# Substitutions in a minibinder against a DUF4158 domain-containing protein

The surface covered by the binder ran across several helices of the target, a DUF4158 domain-containing protein from Bacillales. Leucine, isoleucine, valine and phenylalanine side chains formed a nonpolar stretch, bordered by charged residues and loops with exposed backbone.

Target sequence: MKKNWELEDLIEHFTLLSQEMRLIGNKTGETRLGFAVLLKFFQYQARFPYMKNEVPREVINYIAKQLNLSADLYKEYDWNGRSIKYHRAQIREYVGFRECTLDDIKQVLDWLRQEVLTHDLEIEWVKEKAVERFRNLQIEPPAAEHLDRLILCYT

Starting binder, 63 residues: QPMTPEQRRRYAEALIALGIDLVFGLVEQSPRNDKPLSDEDKAELFRYLREFMRDVRRKYLEQ

Predicted structure:
Amino acid sequence: MKKNWELEDLIEHFTLLSQEMRLIGNKTGETRLGFAVLLKFFQYQARFPYMKNEVPREVINYIAKQLNLSADLYKEYDWNGRSIKYHRAQIREYVGFRECTLDDIKQVLDWLRQEVLTHDLEIEWVKEKAVERFRNLQIEPPAAEHLDRLILCYT
Amino acid sequence: QPMTPEQRRRYAEALIALGIDLVFGLVEQSPRNDKPLSDEDKAELFRYLREFMRDVRRKYLEQ
């Protein structure tokens, strides 16, 4: 996730649209804010946050303002509860993404063996293509914290 | 231009790390998924990872 957010970036990526307000529905309090944060984060990153504090405060503040809620309510959103599992499923369905499966990982490893090992491709290009492959197939990549860190390790 | 032995080693390590992250990423996420991996599924993933790592080592470290 980007480190510093200009207002123009917040407006472009984290503005709640009418259809999204309908998806949020009649949720209230921390679940309303938590759901909206999960939705906008997923639309931006093509994945959910790995942990609650991964979401930048500026993003939480901007979303909370649009909902007329205190940003502090985000702290009350139960990251380990039953509701967040339901919210993730609802958001995946709305965006058109699915959970990564065993077969998806096998296919990516096969692709690496068949394309990368036979063509000696640049490692940064390989990492970018792996991430792009998940997004283009609309698959939520597994524990993508590892994938993000791989990009940083090879400079 | 051919890679040096050190460049080949670092490249192979990077590819292996990517494969490890993909497999272990799914294994770690699996309990939270709607369809968690079975023990048999995990064994298959680890077999695929081992074969991938072997192919990478063979190409870049054993030549």
């Amino acid at each position: 996730m980007k480190k510093n957010w200009e207002l123009e970036d917040l407006i472009e990526h984290f503005t709640l649209l009418s259809q999204e307000m309908r998806l949020i529905g009649n949720k209230t309090g921390e679940t309303r804010l938590g759901f909206a944060v999960l939705l906008k984060f997923f639309q931006y990153q093509a994945r959910f946050p790995y942990m609650k504090n991964e979401v930048p405060r500026e993003v939480i503040n901007y979303i909370a303002k649009q909902l007329n809620l205190s940003a502090d309510l985000y702290k009350e959103y139960d990251w380990n509860g039953r509701s967040i599992k339901y919210h993730r499923a609802q958001i995946r369905e709305y965006v058109g993404f699915r959970e990564c499966t065993l077969d998806d990982i096998k296919q990516v490893l096969d692709w690496l063996r068949q394309e990368v090992l036979t063509h000696d491709l640049e490692i940064e290009w390989v990492k970018e293509k792996a991430v792009e492959r998940f997004r283009n197939l609309q698959i939520e990549p597994p524990a993508a914290e590892h994938l993000d860190r791989l990009i940083l390790c090879y400079t | 231009q051919p890679m040096t032995p050190e460049q080949r080693r670092r490249y192979a390590e990077a590819l292996i790390a990517l494969g490890i992250d993909l497999v272990f990423g799914l294994v770690e996420q699996s309990p939270r998924n709607d369809k968690p991996l079975s023990d048999e599924d995990k064994a298959e993933l680890f077999r695929y990872l081992r074969e991938f790592m072997r192919d990478v080592r063979r190409k870049y470290l054993e030549q």

Binder helix 1 laid L15, L18, L22 and L26 along this stretch, while helix 2 followed the target from L102 to D120. All structures were computer models, and every effect on binding was predicted from them rather than measured. At each step, a script made substitutions in the running best, initially the starting design, and the variant was compared with it.

## Step 1: N33H + F52S + V56P

Binder N33, at the end of helix 1, lay against target E99. In helix 2, F52 contacted target L109, L112 and R113, and V56 met target L117. With all three substituted, predicted affinity decreased sharply, and the starting design was kept.

The variant could not be placed reliably on the target. Serine removes a large nonpolar surface and proline disrupts helices, both plausible causes, although no substitution was tested alone.

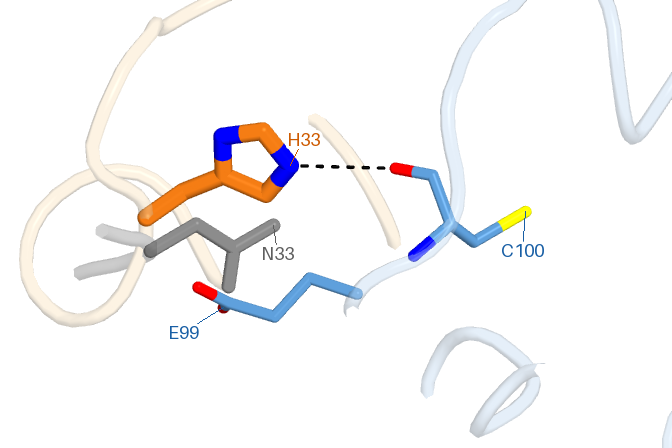
Binder N33H near target E99 and C100, with the old side chain in gray, the new one in orange and target residues in blue. The close-ups each come from a single predicted structure, whose polar contacts are dashed; the text counts only contacts that most of the models share.

## Step 2: E13D + V56Q

Binder E13, in helix 1, grazed target Y154, and V56 rested on target L117. The pair came out behind in the prediction and was dropped.

D13 had no stable contact, and Q56 only brushed target R113. The binder shifted, with its Y11 and L15 leaving target I123. A polar glutamine may have been a poor partner for target L117, though E13D could have contributed.

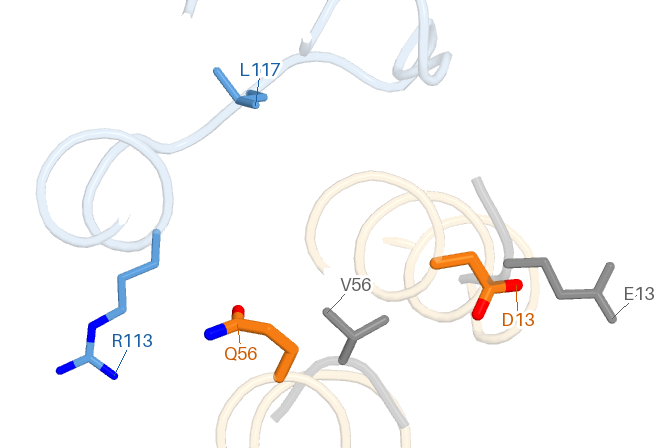
Binder V56Q and E13D, with target R113 and L117.

## Step 3: L22E

In the middle of helix 1, binder L22 sat against target I105 and F134. Glutamate here caused a large decrease in predicted affinity and was discarded.

No dependable binding arrangement emerged. The likely reason was the cost of stripping water from a carboxylate to bury it among nonpolar side chains.

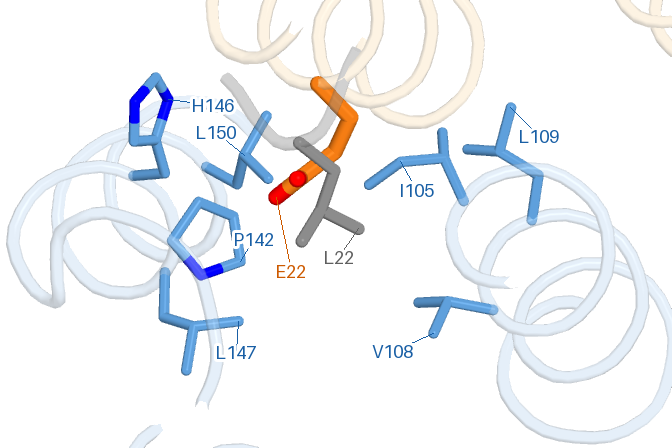
Binder L22E among target I105, V108, L109, P142, H146, L147 and L150.

## Step 4: Y11R

Binder Y11, early in helix 1, touched target L121 and I123 and hydrogen-bonded to the L121 backbone. Predicted affinity increased with arginine, and this variant became the running best.

R11 still touched target I123 and bonded to the backbones of both D120 and L121, while binder Y48 gained contact with target L109. A long, flexible side chain may have fitted this loop better than a rigid ring, with the added hydrogen bond a possible help.

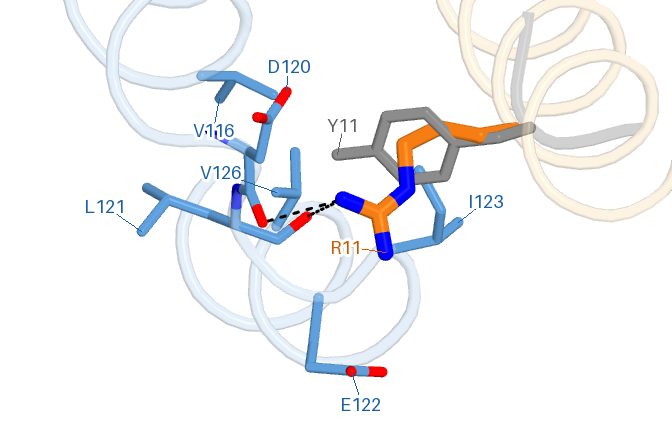
Binder Y11R with target V116, D120, L121, E122, I123 and V126.

## Step 5: A17V

Binder A17, in helix 1, had no persistent target contact. Valine left predicted affinity essentially unchanged and was not retained.

V17 reached target I151, but this contact was perhaps too peripheral to matter.

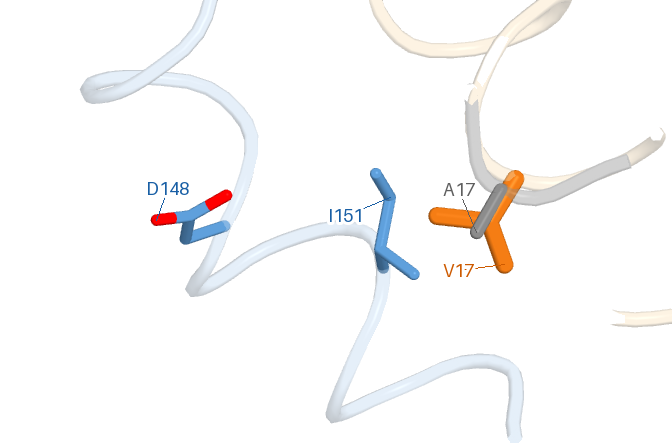
Binder A17V near target D148 and I151.

## Step 6: F24L

The ring of binder F24, in helix 1, lay on target L147. Leucine came out behind in the prediction, so phenylalanine stayed.

L24 contacted target H146 instead. Binder L22 traded target I105 for P142, and binder V56 and Y60 lost their respective links to target L117 and D120. These distant changes suggested that the ring helped to seat the whole binder.

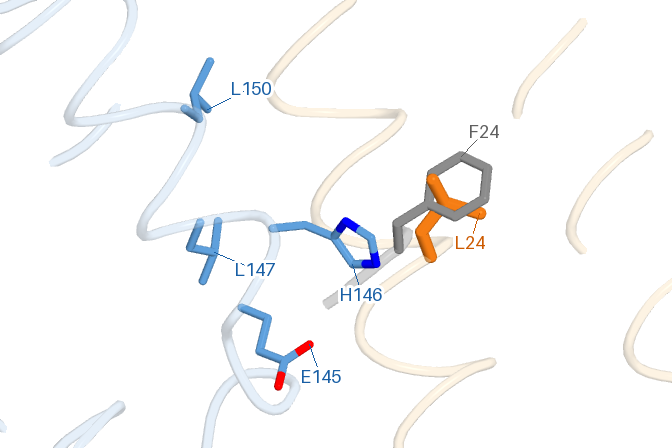
Binder F24L with target E145, H146, L147 and L150.

## Step 7: R11M + Q29G + Y48L

Binder R11 touched target I123 and bonded to the D120 and L121 backbones. Binder Q29, late in helix 1, bonded to the backbone of target A143, and Y48 in helix 2 covered target K106, L109 and D110. The variant came out about level in the prediction, leaving the running best in place.

M11 kept only target I123, G29 scarcely reached target A143, and L48 kept only target K106. The lost hydrogen bonds thus appeared dispensable, unless opposing effects cancelled.

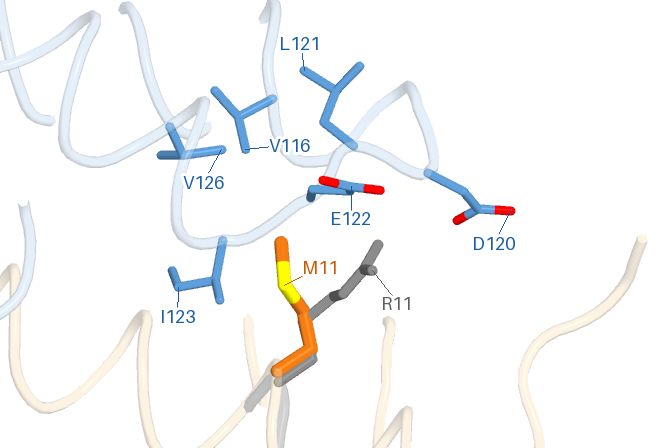
Binder R11M with target V116, D120, L121, E122, I123 and V126.

## Step 8: A14G + I20D

In helix 1, binder A14 rested against target I123, and I20 skimmed target L147. Together the substitutions came out ahead in the prediction, and both were carried forward.

G14 made only slight contact with target I123, and D20 had no regular target partner. The contacts did not explain the gain.

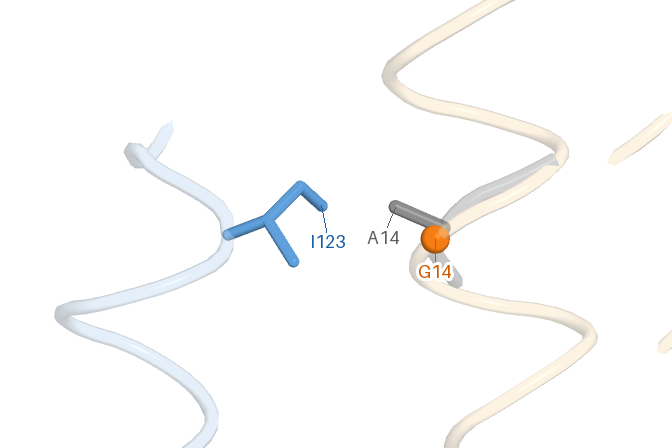
Binder A14G beside target I123.

## Step 9: Q29G + P31A + K59R

Binder Q29 bonded to the backbone of target A143, while nearby P31 had no lasting target contact. Near the end of helix 2, K59 leaned on target L117 and bonded to its backbone. Predicted affinity increased, and all three substitutions entered the running best.

R59 kept the backbone bond and formed a salt bridge with target D120. G29 only grazed target A143, and A31 remained without a partner. In the binder loop, D34 left the like-charged target E99 and paired with target K85, while binder K35 paired with E99. Better charge matching may explain the gain, which could not be assigned to one substitution.

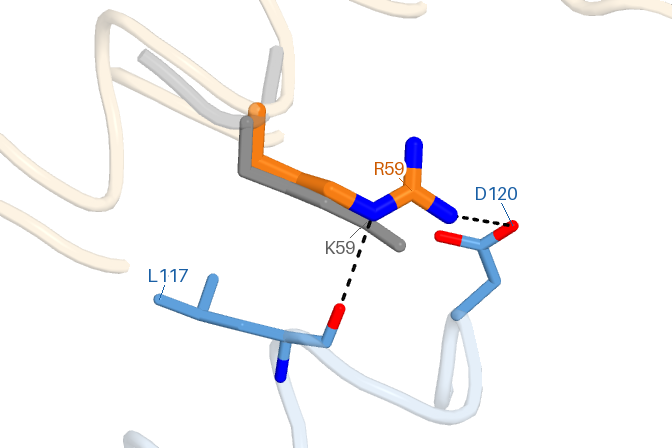
Binder K59R with target L117 and D120.

## Step 10: G19S

Binder G19, in helix 1, lay just within reach of target L109. Serine made little difference to predicted affinity and was not adopted.

S19 touched that leucine just as lightly. Binder D21 lost contact with target H146, suggesting that this pairing was not essential.

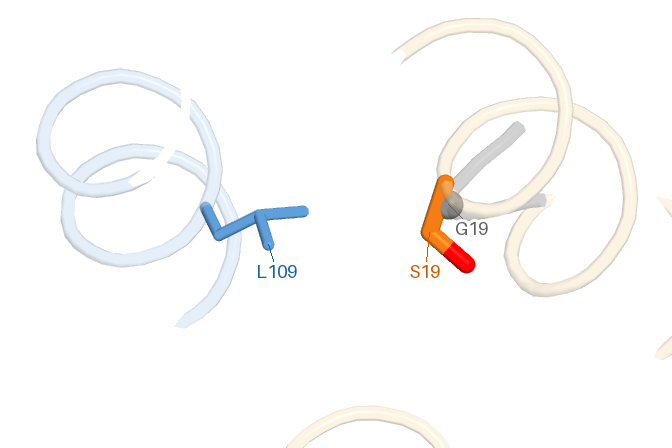
Binder G19S beside target L109.

## Step 11: D41E

Early in helix 2, binder D41 contacted target L102. The prediction was about the same with glutamate, so aspartate remained.

E41 met the same leucine, and lengthening the acidic side chain apparently offered nothing useful.

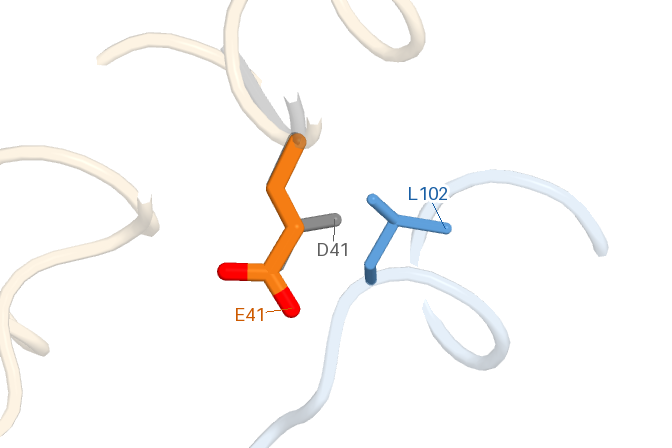
Binder D41E beside target L102.

## Step 12: L18W + L45M + D55Y

Binder L18, in helix 1, nestled against target L112, K127 and L147. In helix 2, L45 touched target L102 and I105, and D55 formed a salt bridge with target R113. This combination came out far behind in the prediction and was rejected.

W18 exchanged target L147 for A130, M45 kept the same partners, and Y55 lay against target R113 and L117 without the salt bridge. Binder L22 lost target F134. The bulky tryptophan may have displaced helix 1, and the missing charge pair may have added to the cost, but their effects were not separated.

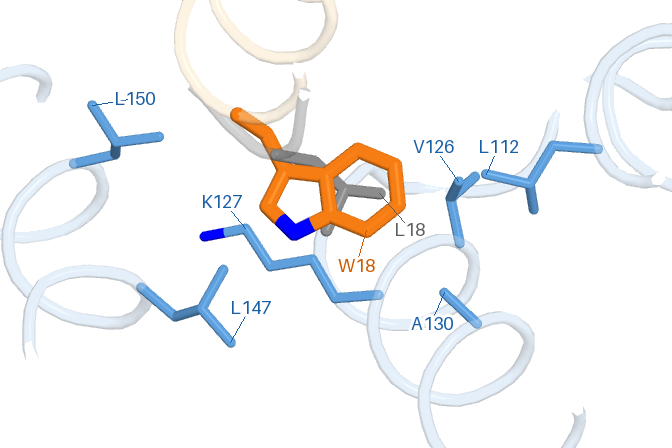
Binder L18W among target L112, V126, K127, A130, L147 and L150.

## Step 13: L26V + R32I + N33H

Toward the end of helix 1, binder L26 contacted target C100, T101 and I105. Binder R32 brushed target K85, R88 and A143, and N33 hydrogen-bonded to target E99. Predicted affinity decreased greatly, and the running best stood.

V26 and H33 kept their predecessors' partners, whereas I32 had none. The salt bridges from binder D34 and K35 to target K85 and E99 disappeared. A disturbed loop or a looser fit of the shorter valine could have been responsible.

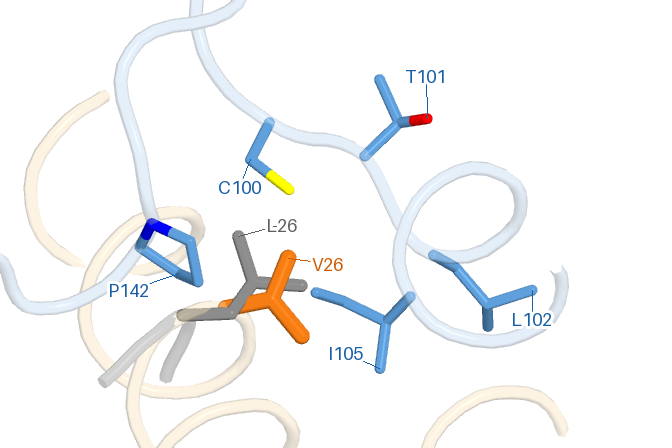
Binder L26V with target C100, T101, L102, I105 and P142.

## Step 14: D41L

Binder D41 still lay against target L102. With leucine in its place, predicted affinity held roughly steady, and the substitution was not kept.

L41 contacted the same residue. The similar results for aspartate, glutamate and leucine implied little preference for charge at this position.

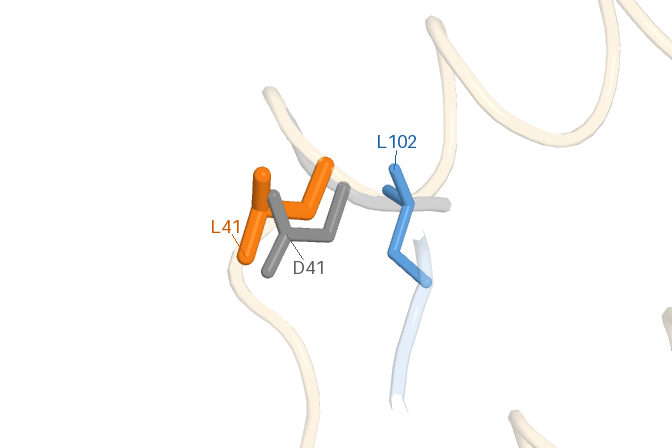
Binder D41L beside target L102.

## Step 15: L45A + Y48L

On adjacent turns of helix 2, binder L45 touched target L102 and I105, and Y48 touched target K106, L109 and D110. The smaller pair came out roughly even in the prediction and was not carried forward.

A45 hardly reached target L102, L48 retained only target K106, and binder E44 lost its salt bridge to that lysine. This part of helix 2 therefore seemed to bear little of the load.

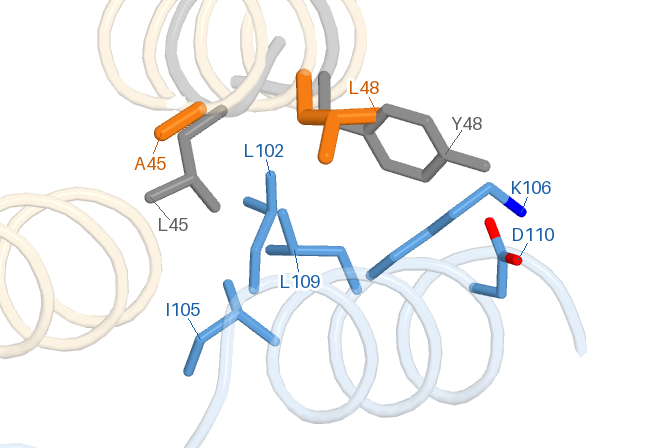
Binder Y48L and L45A with target L102, I105, K106, L109 and D110.

## Step 16: R32K

Binder R32 made glancing contacts with target K85, R88 and A143. Lysine produced no appreciable change in predicted affinity, and arginine was retained.

The backbone of K32 bonded to target K85, while binder D21 lost its hydrogen bond to target H146. Keeping a long, positive side chain may have preserved the neighbouring loop.

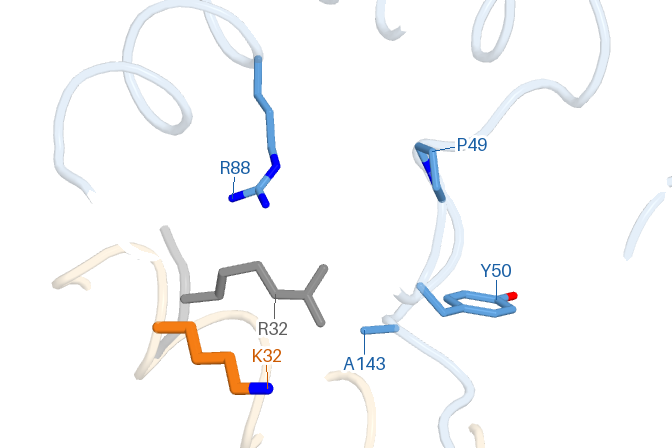
Binder R32K with target P49, Y50, R88 and A143.

## Y11R + A14G + I20D + Q29G + P31A + K59R

The best design overall combined the substitutions of steps 4, 8 and 9. It came out far ahead of the starting design in the prediction, and its interface was modelled with confidence.

Final sequence: QPMTPEQRRRRAEGLIALGDDLVFGLVEGSARNDKPLSDEDKAELFRYLREFMRDVRRRYLEQ

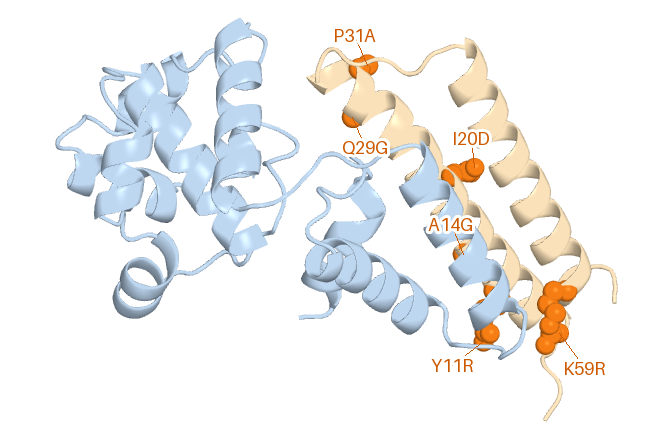
The whole final complex, with the target in pale blue, the binder in pale orange and side chains that differ from the start as orange spheres.

## What the predictions favor on this target

The predictions favor a nonpolar core on the binding face. In helix 1, binder L15, L18, L22 and L26 covered the target's hydrophobic stretch. Single substitutions supported leucine over glutamate at binder position 22 and phenylalanine over leucine at 24. In helix 2, binder F52 and V56 covered target L109, L112 and L117, although the evidence for their importance came only from combined substitutions.

Around this core, the predictions favor long side chains and complementary charges: binder R11 and R59 at the acidic target loop bearing D120 and E122, binder D55 opposite target R113, and binder D34 and K35 opposite target K85 and E99. Binder positions 17, 19, 41, 45 and 48 tolerated the substitutions tried, without gain.

The clearest thing to avoid is a buried acid at binder position 22. The combined substitutions also argue, less directly, against proline or polar residues in the nonpolar patch of helix 2, extra bulk at 18 together with loss of the acid at 55, and changes near the end of helix 1 that break the loop's salt bridges.